# Fitting a nanobody to an SseB domain

A tryptophan sits in a loop of our target, the SseB protein N-terminal domain-containing protein from Vagococcus. Near it lie a tyrosine, a leucine, a pair of lysines and a strand carrying two phenylalanines. The binder facing this site is a 113-residue nanobody. Nothing here is measured in a lab: every structure and outcome is a computer prediction.

Target sequence: MFKELETELKTAEPKDFLTLLKEKEISDYKGYLLFNLTNIESNFYQNLEFLKDDDIWLQEELKDYAIVAQTIDNDYVLATDTSVLVIPYSLNKKDSEFFELSSIDFFIQLEEKNLNSNILAS

Starting nanobody: QVQLVESGGGLVQPGRSLRLSCAASGYILSTYYTAWYRQAPGKQRELVASILGPFKPEYADSVKGRFTISRDNGKNTVYLQMNSLKPEDTAVYYCNVGNTRYWGQGTQVTVSS

Structure prediction before any mutation:
């Protein structure tokens, strides 16, 4: 799925990835990863503020990131043009995972079972 | 298997510097939260410094301005540069990856005249 989408992306921007998924009417991957959910950003940042403590991400730390997916387990996938940050349901920084990959390359590696993650199922 | 090896400890005089290394095998350190802890005799293990990806490193107040955590992704190694060492920095230093139970064996740092 994601391999076929790669040739149609114009940039590495997460917004282009999400726009292409919407144009293709792709709302999920195997019912596990959910894309373009309504209110996902407002809900995410409200949860950060509600749970606010020393172990939780601060909104200002994530200012350059866009949310590209949420799992059915309420884990979040955030991205810039060059990187992906996987934040587990707990929203803890210490349990989060960082990947130096574009969104499309990240999801291709996930689909091909080449992604080493303790959070995301493959 | 994941293995962590700390090195770089030793006996030094106050005001001197040491550089600790944490080399990992079986795990990509750049993906995971990585931290240095220390434990002095009779005390609990305490967080010293931590790093995740490109985000700003975090430090214990007692070491801020003197210690610097860094990573070399090509060597899959995390470092702790310890400057202006004080006797109270005397401890066994451990690295930890992914906030998990995977611990290195530690490296002894002794700061004494």
């Amino acid at each position: 799925m994601f391999k076929e989408l790669e040739t149609e992306l114009k940039t590495a921007e997460p917004k282009d990835f999400l726009t292409l998924l919407k144009e293709k009417e792709i709302s999920d991957y195997k019912g596990y990863l959910l894309f373009n959910l309504t209110n996902i950003e407002s809900n995410f940042y409200q949860n950060l503020e509600f749970l606010k403590d020393d172990d939780i991400w601060l909104q200002e730390e994530l200012k350059d990131y866009a949310i590209v997916a949420q799992t059915i387990d309420n884990d979040y996938v955030l991205a810039t043009d060059t990187s992906v940050l996987v934040i587990p349901y707990s929203l803890n920084k210490k349990d989060s995972e960082f990947f130096e990959l574009s969104s499309i390359d990240f999801f291709i590696q996930l689909e091909e079972k080449n992604l080493n993650s303790n959070i995301l199922a493959s | 298997q994941v293995q962590l090896v700390e090195s770089g400890g030793g006996l030094v005089q106050p005001g001197r510097s040491l550089r600790l290394s944490c080399a990992a095998s079986g795990y990509i350190l750049s993906t995971y939260y990585t931290a240095w802890y220390r434990q002095a005799p009779g005390k609990q293990r305490e967080l010293v410094a931590s790093i995740l990806g490109p985000f700003k490193p975090e430090y214990a107040d007692s070491v801020k301005g003197r210690f610097t955590i860094s990573r070399d992704n090509g060597k899959n190694t995390v470092y702790l540069q310890m400057n202006s060492l004080k006797p109270e920095d005397t401890a066994v230093y451990y690295c930890n990856v992914g906030n998990t139970r995977y611990w290195g064996q530690g490296t002894q740092v002794t700061v004494s005249s």

Numbering runs sequentially along each chain, without an antibody scheme. Edits are always to the nanobody, and each mutant is built on and compared with the best design so far.

At the start, the nanobody's CDR1 loop lies along the target's E97–F99 strand and reaches its K94 and N118. CDR2 covers the target's W57, Y65 and L85 and pairs with its K93, while CDR3 meets its K94 and D95.

## CDR2 and the aromatic patch

Are P54I and E58K, both in CDR2, bad news for binding? Yes, the prediction is far worse. I54 rests on the target's F98 as the proline did. K58 escapes the like charge of the target's E61, but gives up the salt bridge to its K93 and only grazes its D54. That lost bridge is a plausible cost, though the nanobody's Y27 also loses its hydrogen bond to the target's N118.

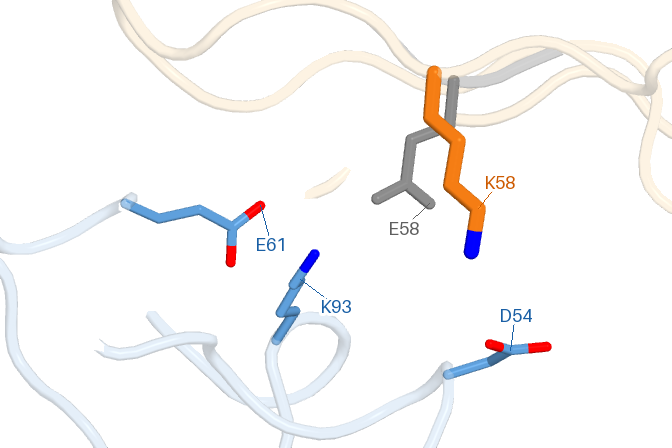
E58K near target D54, E61 and K93, with the old side chain in gray, the new one in orange and target residues in blue. In every panel, a dashed line is a polar contact in that particular model; the text follows the consensus of the predictions, so the two can differ.

Is the P54F, F55L mutant going to bind worse? Yes, worse in the model. F54 keeps the target's F98 and takes over its W57, Y65 and L85, which the nanobody's F55 used to cover. L55 is left against the target's W57 and E61. Moving the ring back one position appears to be an imperfect substitute.

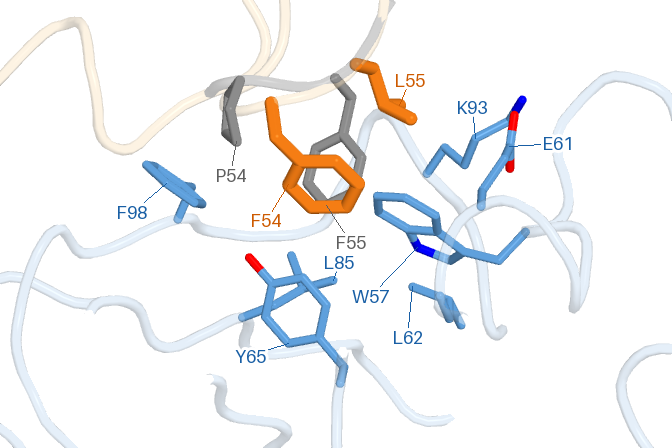
P54F and F55L among target W57, E61, Y65, L85 and F98.

Does Y32L in CDR1 with L52W in CDR2 bind less or more avidly? Much less, by prediction. The original Y32 lies against the target's E97, and L52 against its W57. The mutant cannot be placed reliably, so there are no new contacts to explain the drop.

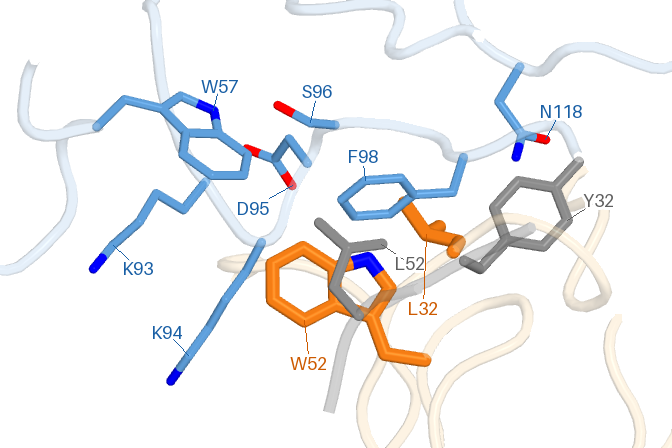
L52W and Y32L, shown with target W57, S96, F98 and N118.

Do L52I, G53Y and P54L damage the interface? Yes, binding likely suffers badly. This CDR2 stretch normally touches the target's W57 and F98, but again no dependable binding arrangement emerges. Glycine and proline have unusual backbone preferences, so replacing both may disturb the loop's shape.

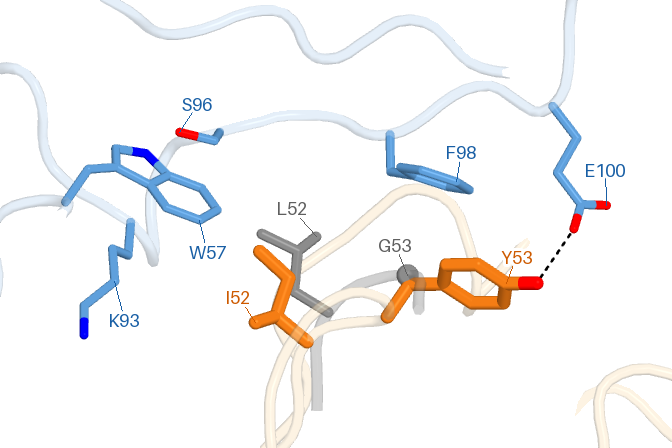
L52I and G53Y, shown with target W57, F98 and E100.

## The lysine pair and its surroundings

Would Y33W strengthen the grip? Yes, predicted binding improves, and this becomes the best design so far. The CDR1 tyrosine lies against the target's K94, while the tryptophan reaches both K93 and K94. Lysines have long hydrocarbon stems and charged tips that suit an aromatic face, so the broader ring probably explains the gain.

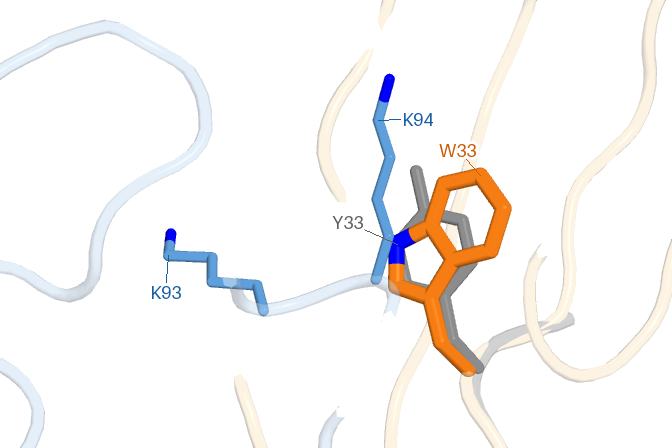
Y33W beside target K93 and K94.

How does F55W turn out? Predicted binding is about unchanged, so the edit is not kept. Tryptophan retains the phenylalanine's contacts with the target's W57, Y65 and L85, adds E61 and F98, and hydrogen bonds to the E61 backbone. The extra contacts bring no clear benefit.

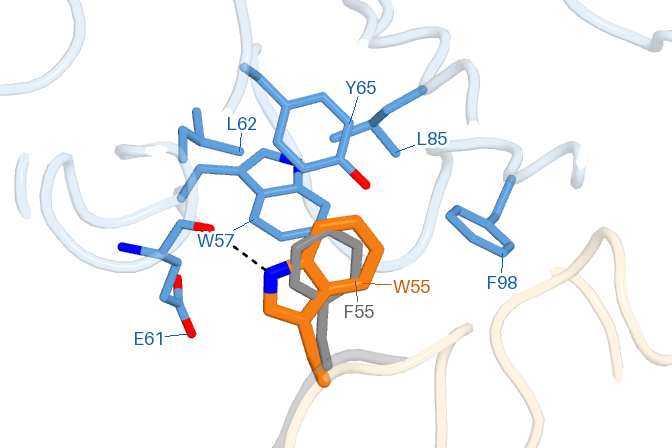
F55W among target W57, E61, Y65, L85 and F98.

Are T31N and L52F bad news? No, neither good nor bad in the prediction, and the best design so far stands. Where leucine meets only the target's W57, F52 also reaches its L85, S96, E97 and F98. In CDR1, N31 keeps the backbone-to-backbone hydrogen bond with the target's F98 and the contact with F99, but lets go of E97. A gain and a loss may cancel, or neither may matter much.

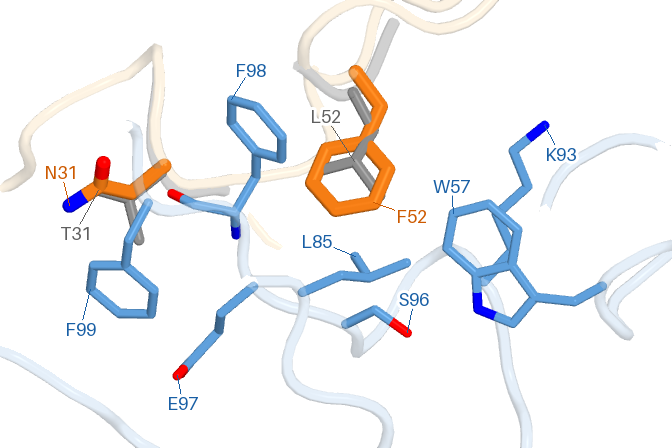
L52F and T31N with target W57, L85 and the S96–F99 stretch.

## Along the strand

Is the Y32L, P54S mutant going to bind worse? Yes, the model says far worse. Both smaller-faced side chains draw back: L32 only brushes the target's E97, and S54 its F98. The nanobody's T31 also leaves the target's E97, and its N99 stops leaning on K94. A few new contacts elsewhere do not seem to make up for the looser fit.

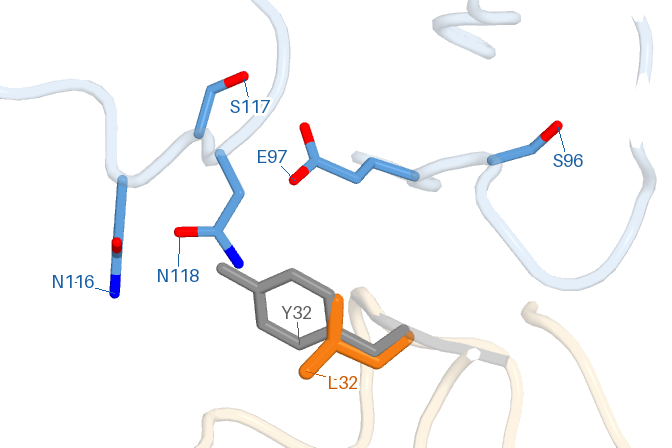
Y32L near target E97, N116 and N118.

Does the combination of G53R, F55I and, in CDR3, G98S bind less or more avidly? It is expected to bind much less avidly. R53 gains packing on the target's F98 and a salt bridge to its E100. But I55 trades the target's Y65 and L85 for E61 and K93, and the nanobody's P54 shifts from F98 toward W57 and Y65. S98, like the glycine, hardly meets the target. The rearranged hydrophobic contacts may outweigh the new bridge.

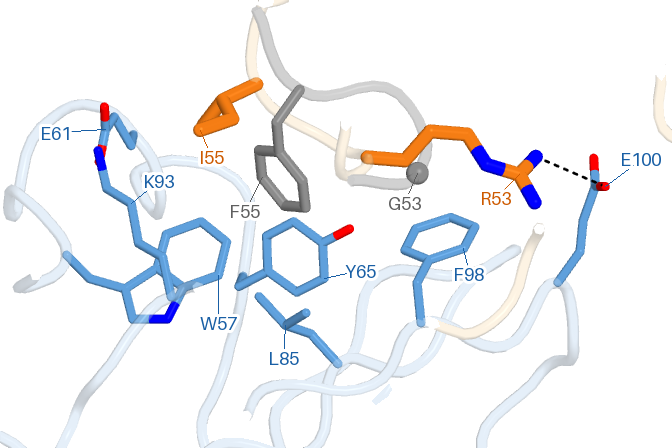
F55I and G53R with target W57, Y65, L85, F98 and E100.

Do the CDR1 edits Y27T and S30I damage the interface? No, they likely benefit binding, and both carry forward. T27 gives up the tyrosine's hydrogen bond to the target's N118. Where serine only skims the target's F98, I30 packs against both F98 and E100, and the neighboring T31 gains packing and a hydrogen bond at F98. A branched hydrophobic side chain suits that ring, making S30I the likelier contributor, though neither edit is tested alone.

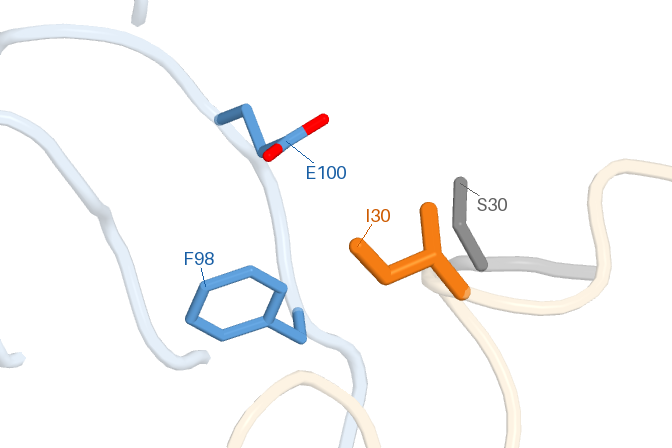
S30I beside target F98 and E100.

Would Y32Q with G98A strengthen the grip? No, the modelled grip is much weaker. Q32 still touches the target's E97 and adds a hydrogen bond to its F98 backbone, while A98 loses the glycine's faint contact with the target's K94. The trouble may lie nearby, as the nanobody's I30 comes off F98 and E100 and its T31 comes off E97.

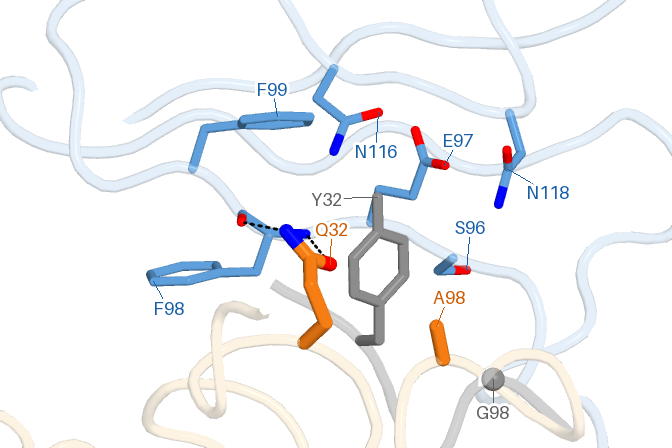
Y32Q and G98A with target E97, F98, N116 and N118.

What comes of I30V with L52Q? Predicted binding is badly impaired. The shorter V30 meets the target's E97 and F99 instead of F98 and E100. Q52 stays on the target's W57 and hydrogen bonds to its S96 backbone, but puts a polar amide beside a hydrophobic patch. Either change could be costly.

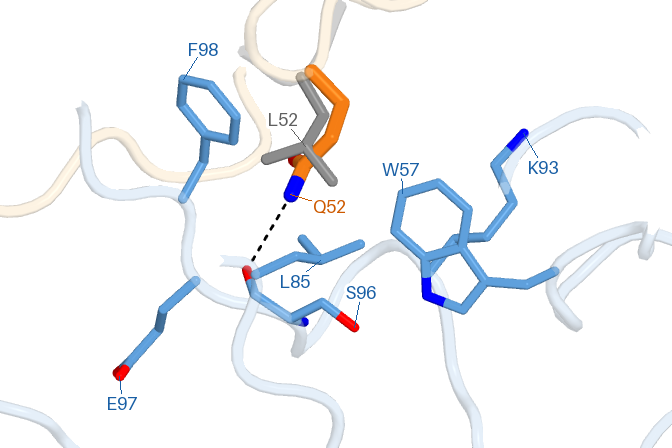
L52Q with target W57, L85, S96 and F98.

## Between the strand and the tryptophan

Are I30S and F55L bad news? Yes, very bad news in the prediction. Serine gives up the isoleucine's hold on the target's F98 and E100, and the nanobody's T31 loses its extra contacts with F98. In the best design so far, F55 spans the target's W57, Y65, L85 and F98, whereas leucine reaches only W57.

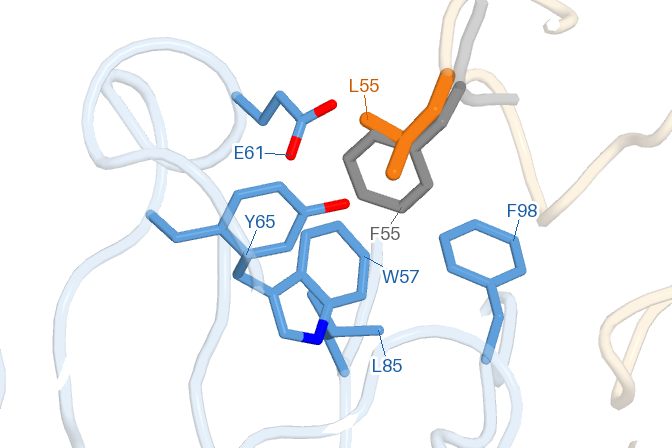
F55L with target W57, Y65, L85 and F98.

Is F55L on its own going to bind worse? Yes, far worse by prediction. The nanobody keeps I30 this time, yet L55 again holds only the target's W57, losing Y65, L85 and F98. Since tryptophan is tolerated here, the position seems to need a broad aromatic ring, and being hydrophobic is not enough.

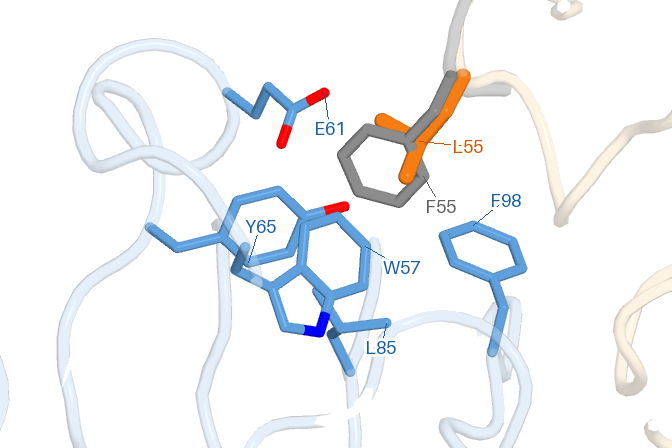
F55L as a lone edit, with target W57, E61, Y65, L85 and F98.

## The charged edge

Does the W33Q, E58I, N99S mutant bind less or more avidly? Much less avidly, as modelled. Q33 still touches the target's K94, but has no ring to lay against it. I58 cannot form the salt bridge to the target's K93. In CDR3, S99 loses the asparagine's packing on the target's K94 and its hydrogen bond to D95. All the edits thin out the same charged region, so the blame cannot be divided.

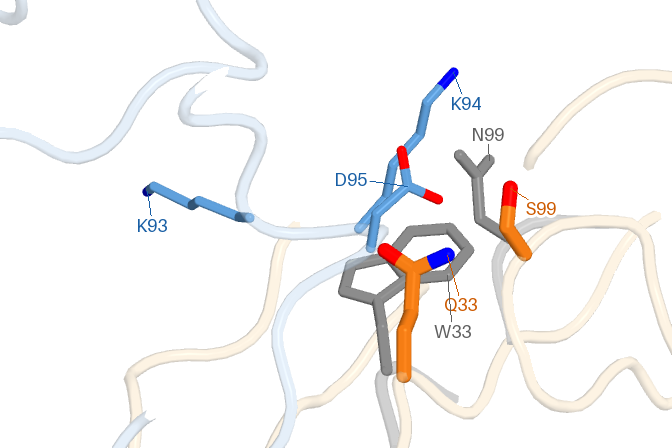
W33Q and N99S by target K93, K94 and D95.

Does E58D damage the interface? No, binding likely holds, though without a gain the edit is not kept. The shorter aspartate preserves the salt bridge to the target's K93 and no longer sits close to its E61. This suggests that the nearby like charge costs little and that either acid will do.

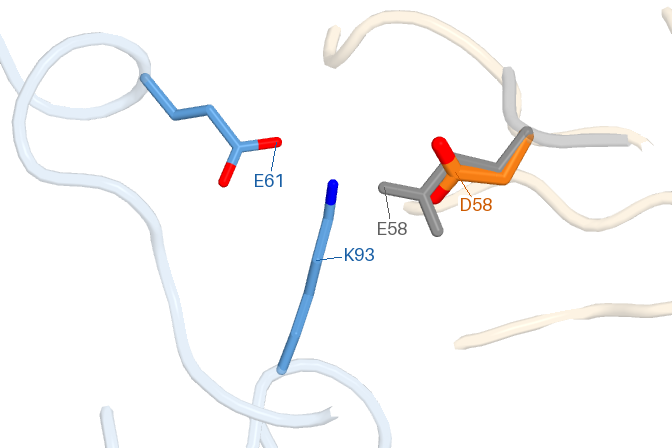
E58D near target E61 and K93.

## CDR1 and its neighboring loops

Would I30S, T31N and E58D strengthen the grip? No, they are predicted to weaken it. D58 still pairs with the target's K93. N31 keeps the backbone pairing with the target's F98 and the contact with F99, but sheds the threonine's other strand contacts, and S30 loses the packing on F98 and E100. Because E58D is neutral alone, the CDR1 edits are the likelier cause.

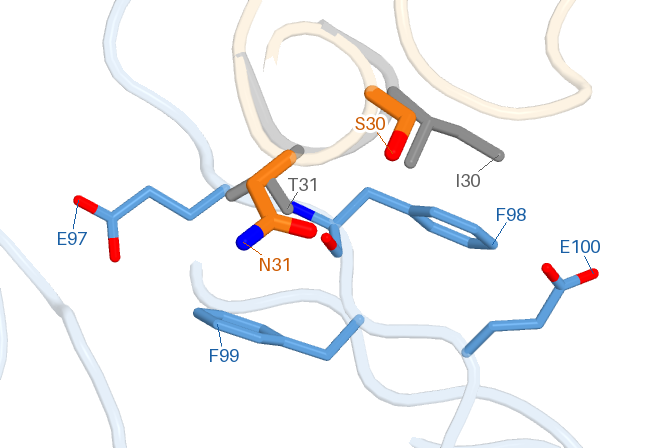
T31N and I30S along target E97, F98, F99 and E100.

How does T31P with G53S fare? Computed binding is severely impaired. P31 retains a backbone hydrogen bond with the target's F98, but loses the threonine's other contacts with that residue, and the nanobody's I30 leaves F98 and E100. S53 is as marginal a contact as the glycine. The nanobody's Y32 newly reaches the target's N116 and N118, hinting that rigid proline has shifted CDR1, although G53S could contribute.

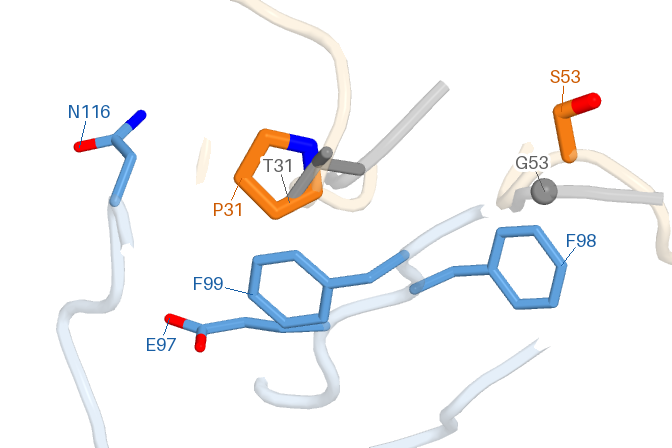
T31P and G53S with target E97, F98, F99 and N116.

Are T31N, L52F and the CDR3 edit T100G bad news? No, they are predicted to be good news, and all are kept. F52 extends from the target's W57 to its L85, S96, E97 and F98. N31 gives up the target's E97 and a hydrogen bond, but keeps the backbone pairing and packs against F98 and F99. Position 100 makes no lasting contact before or after, yet the nanobody's R101 now hydrogen bonds to the target's N118, perhaps because glycine frees the loop. T31N with L52F was neutral earlier, so the difference may come from T100G, from the Y27T and S30I now present, or from both.

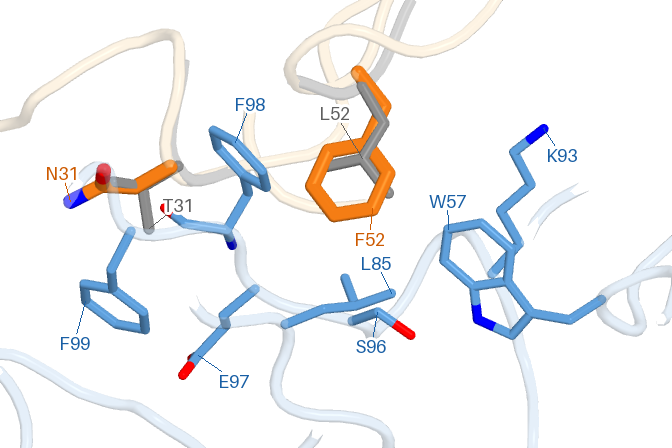
L52F and T31N with target W57, L85, S96, E97, F98 and F99.

## What this target wants

That last mutant is the best overall. It carries Y27T, S30I, T31N, Y33W, L52F and T100G, has a confidently modelled interface, and is predicted to bind far better than the start.

Final nanobody: QVQLVESGGGLVQPGRSLRLSCAASGTILINYWTAWYRQAPGKQRELVASIFGPFKPEYADSVKGRFTISRDNGKNTVYLQMNSLKPEDTAVYYCNVGNGRYWGQGTQVTVSS

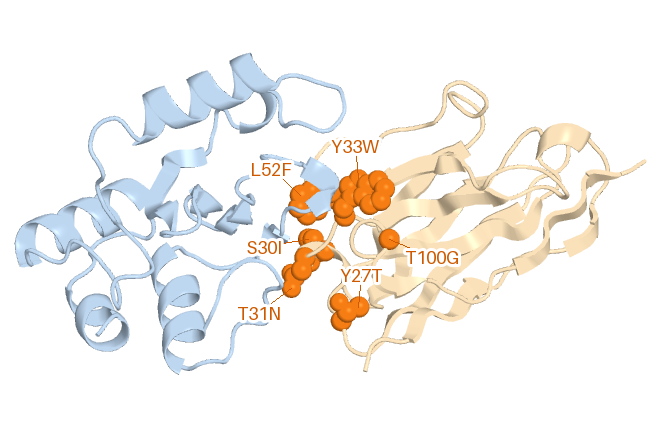
The whole final complex, with the target in pale blue, the nanobody in pale orange and side chains that differ from the start as orange spheres.

The predictions favor covering the target's W57, Y65 and L85 with an aromatic ring at nanobody position 55, either phenylalanine or tryptophan, with phenylalanine fitting alongside at 52. Along the target's strand, they favor isoleucine at 30 against F98 and E100, and threonine or asparagine at 31 pairing with the F98 backbone. At the charged edge, they favor tryptophan at 33 against the target's K94 and an acid at 58 for its K93. The best design also has N99 bonding to the target's D95 and R101 to its N118.

The clearest thing to avoid is leucine in place of the ring at 55. Predicted binding also falls in every mutant that shrinks I30, removes the acid at 58, or replaces the nanobody's Y32, G53, P54 or G98, though those edits always come with others. Added contacts are no guarantee either: in these models, a new hydrogen bond or salt bridge does not make up for losing the packing on the target's aromatic rings.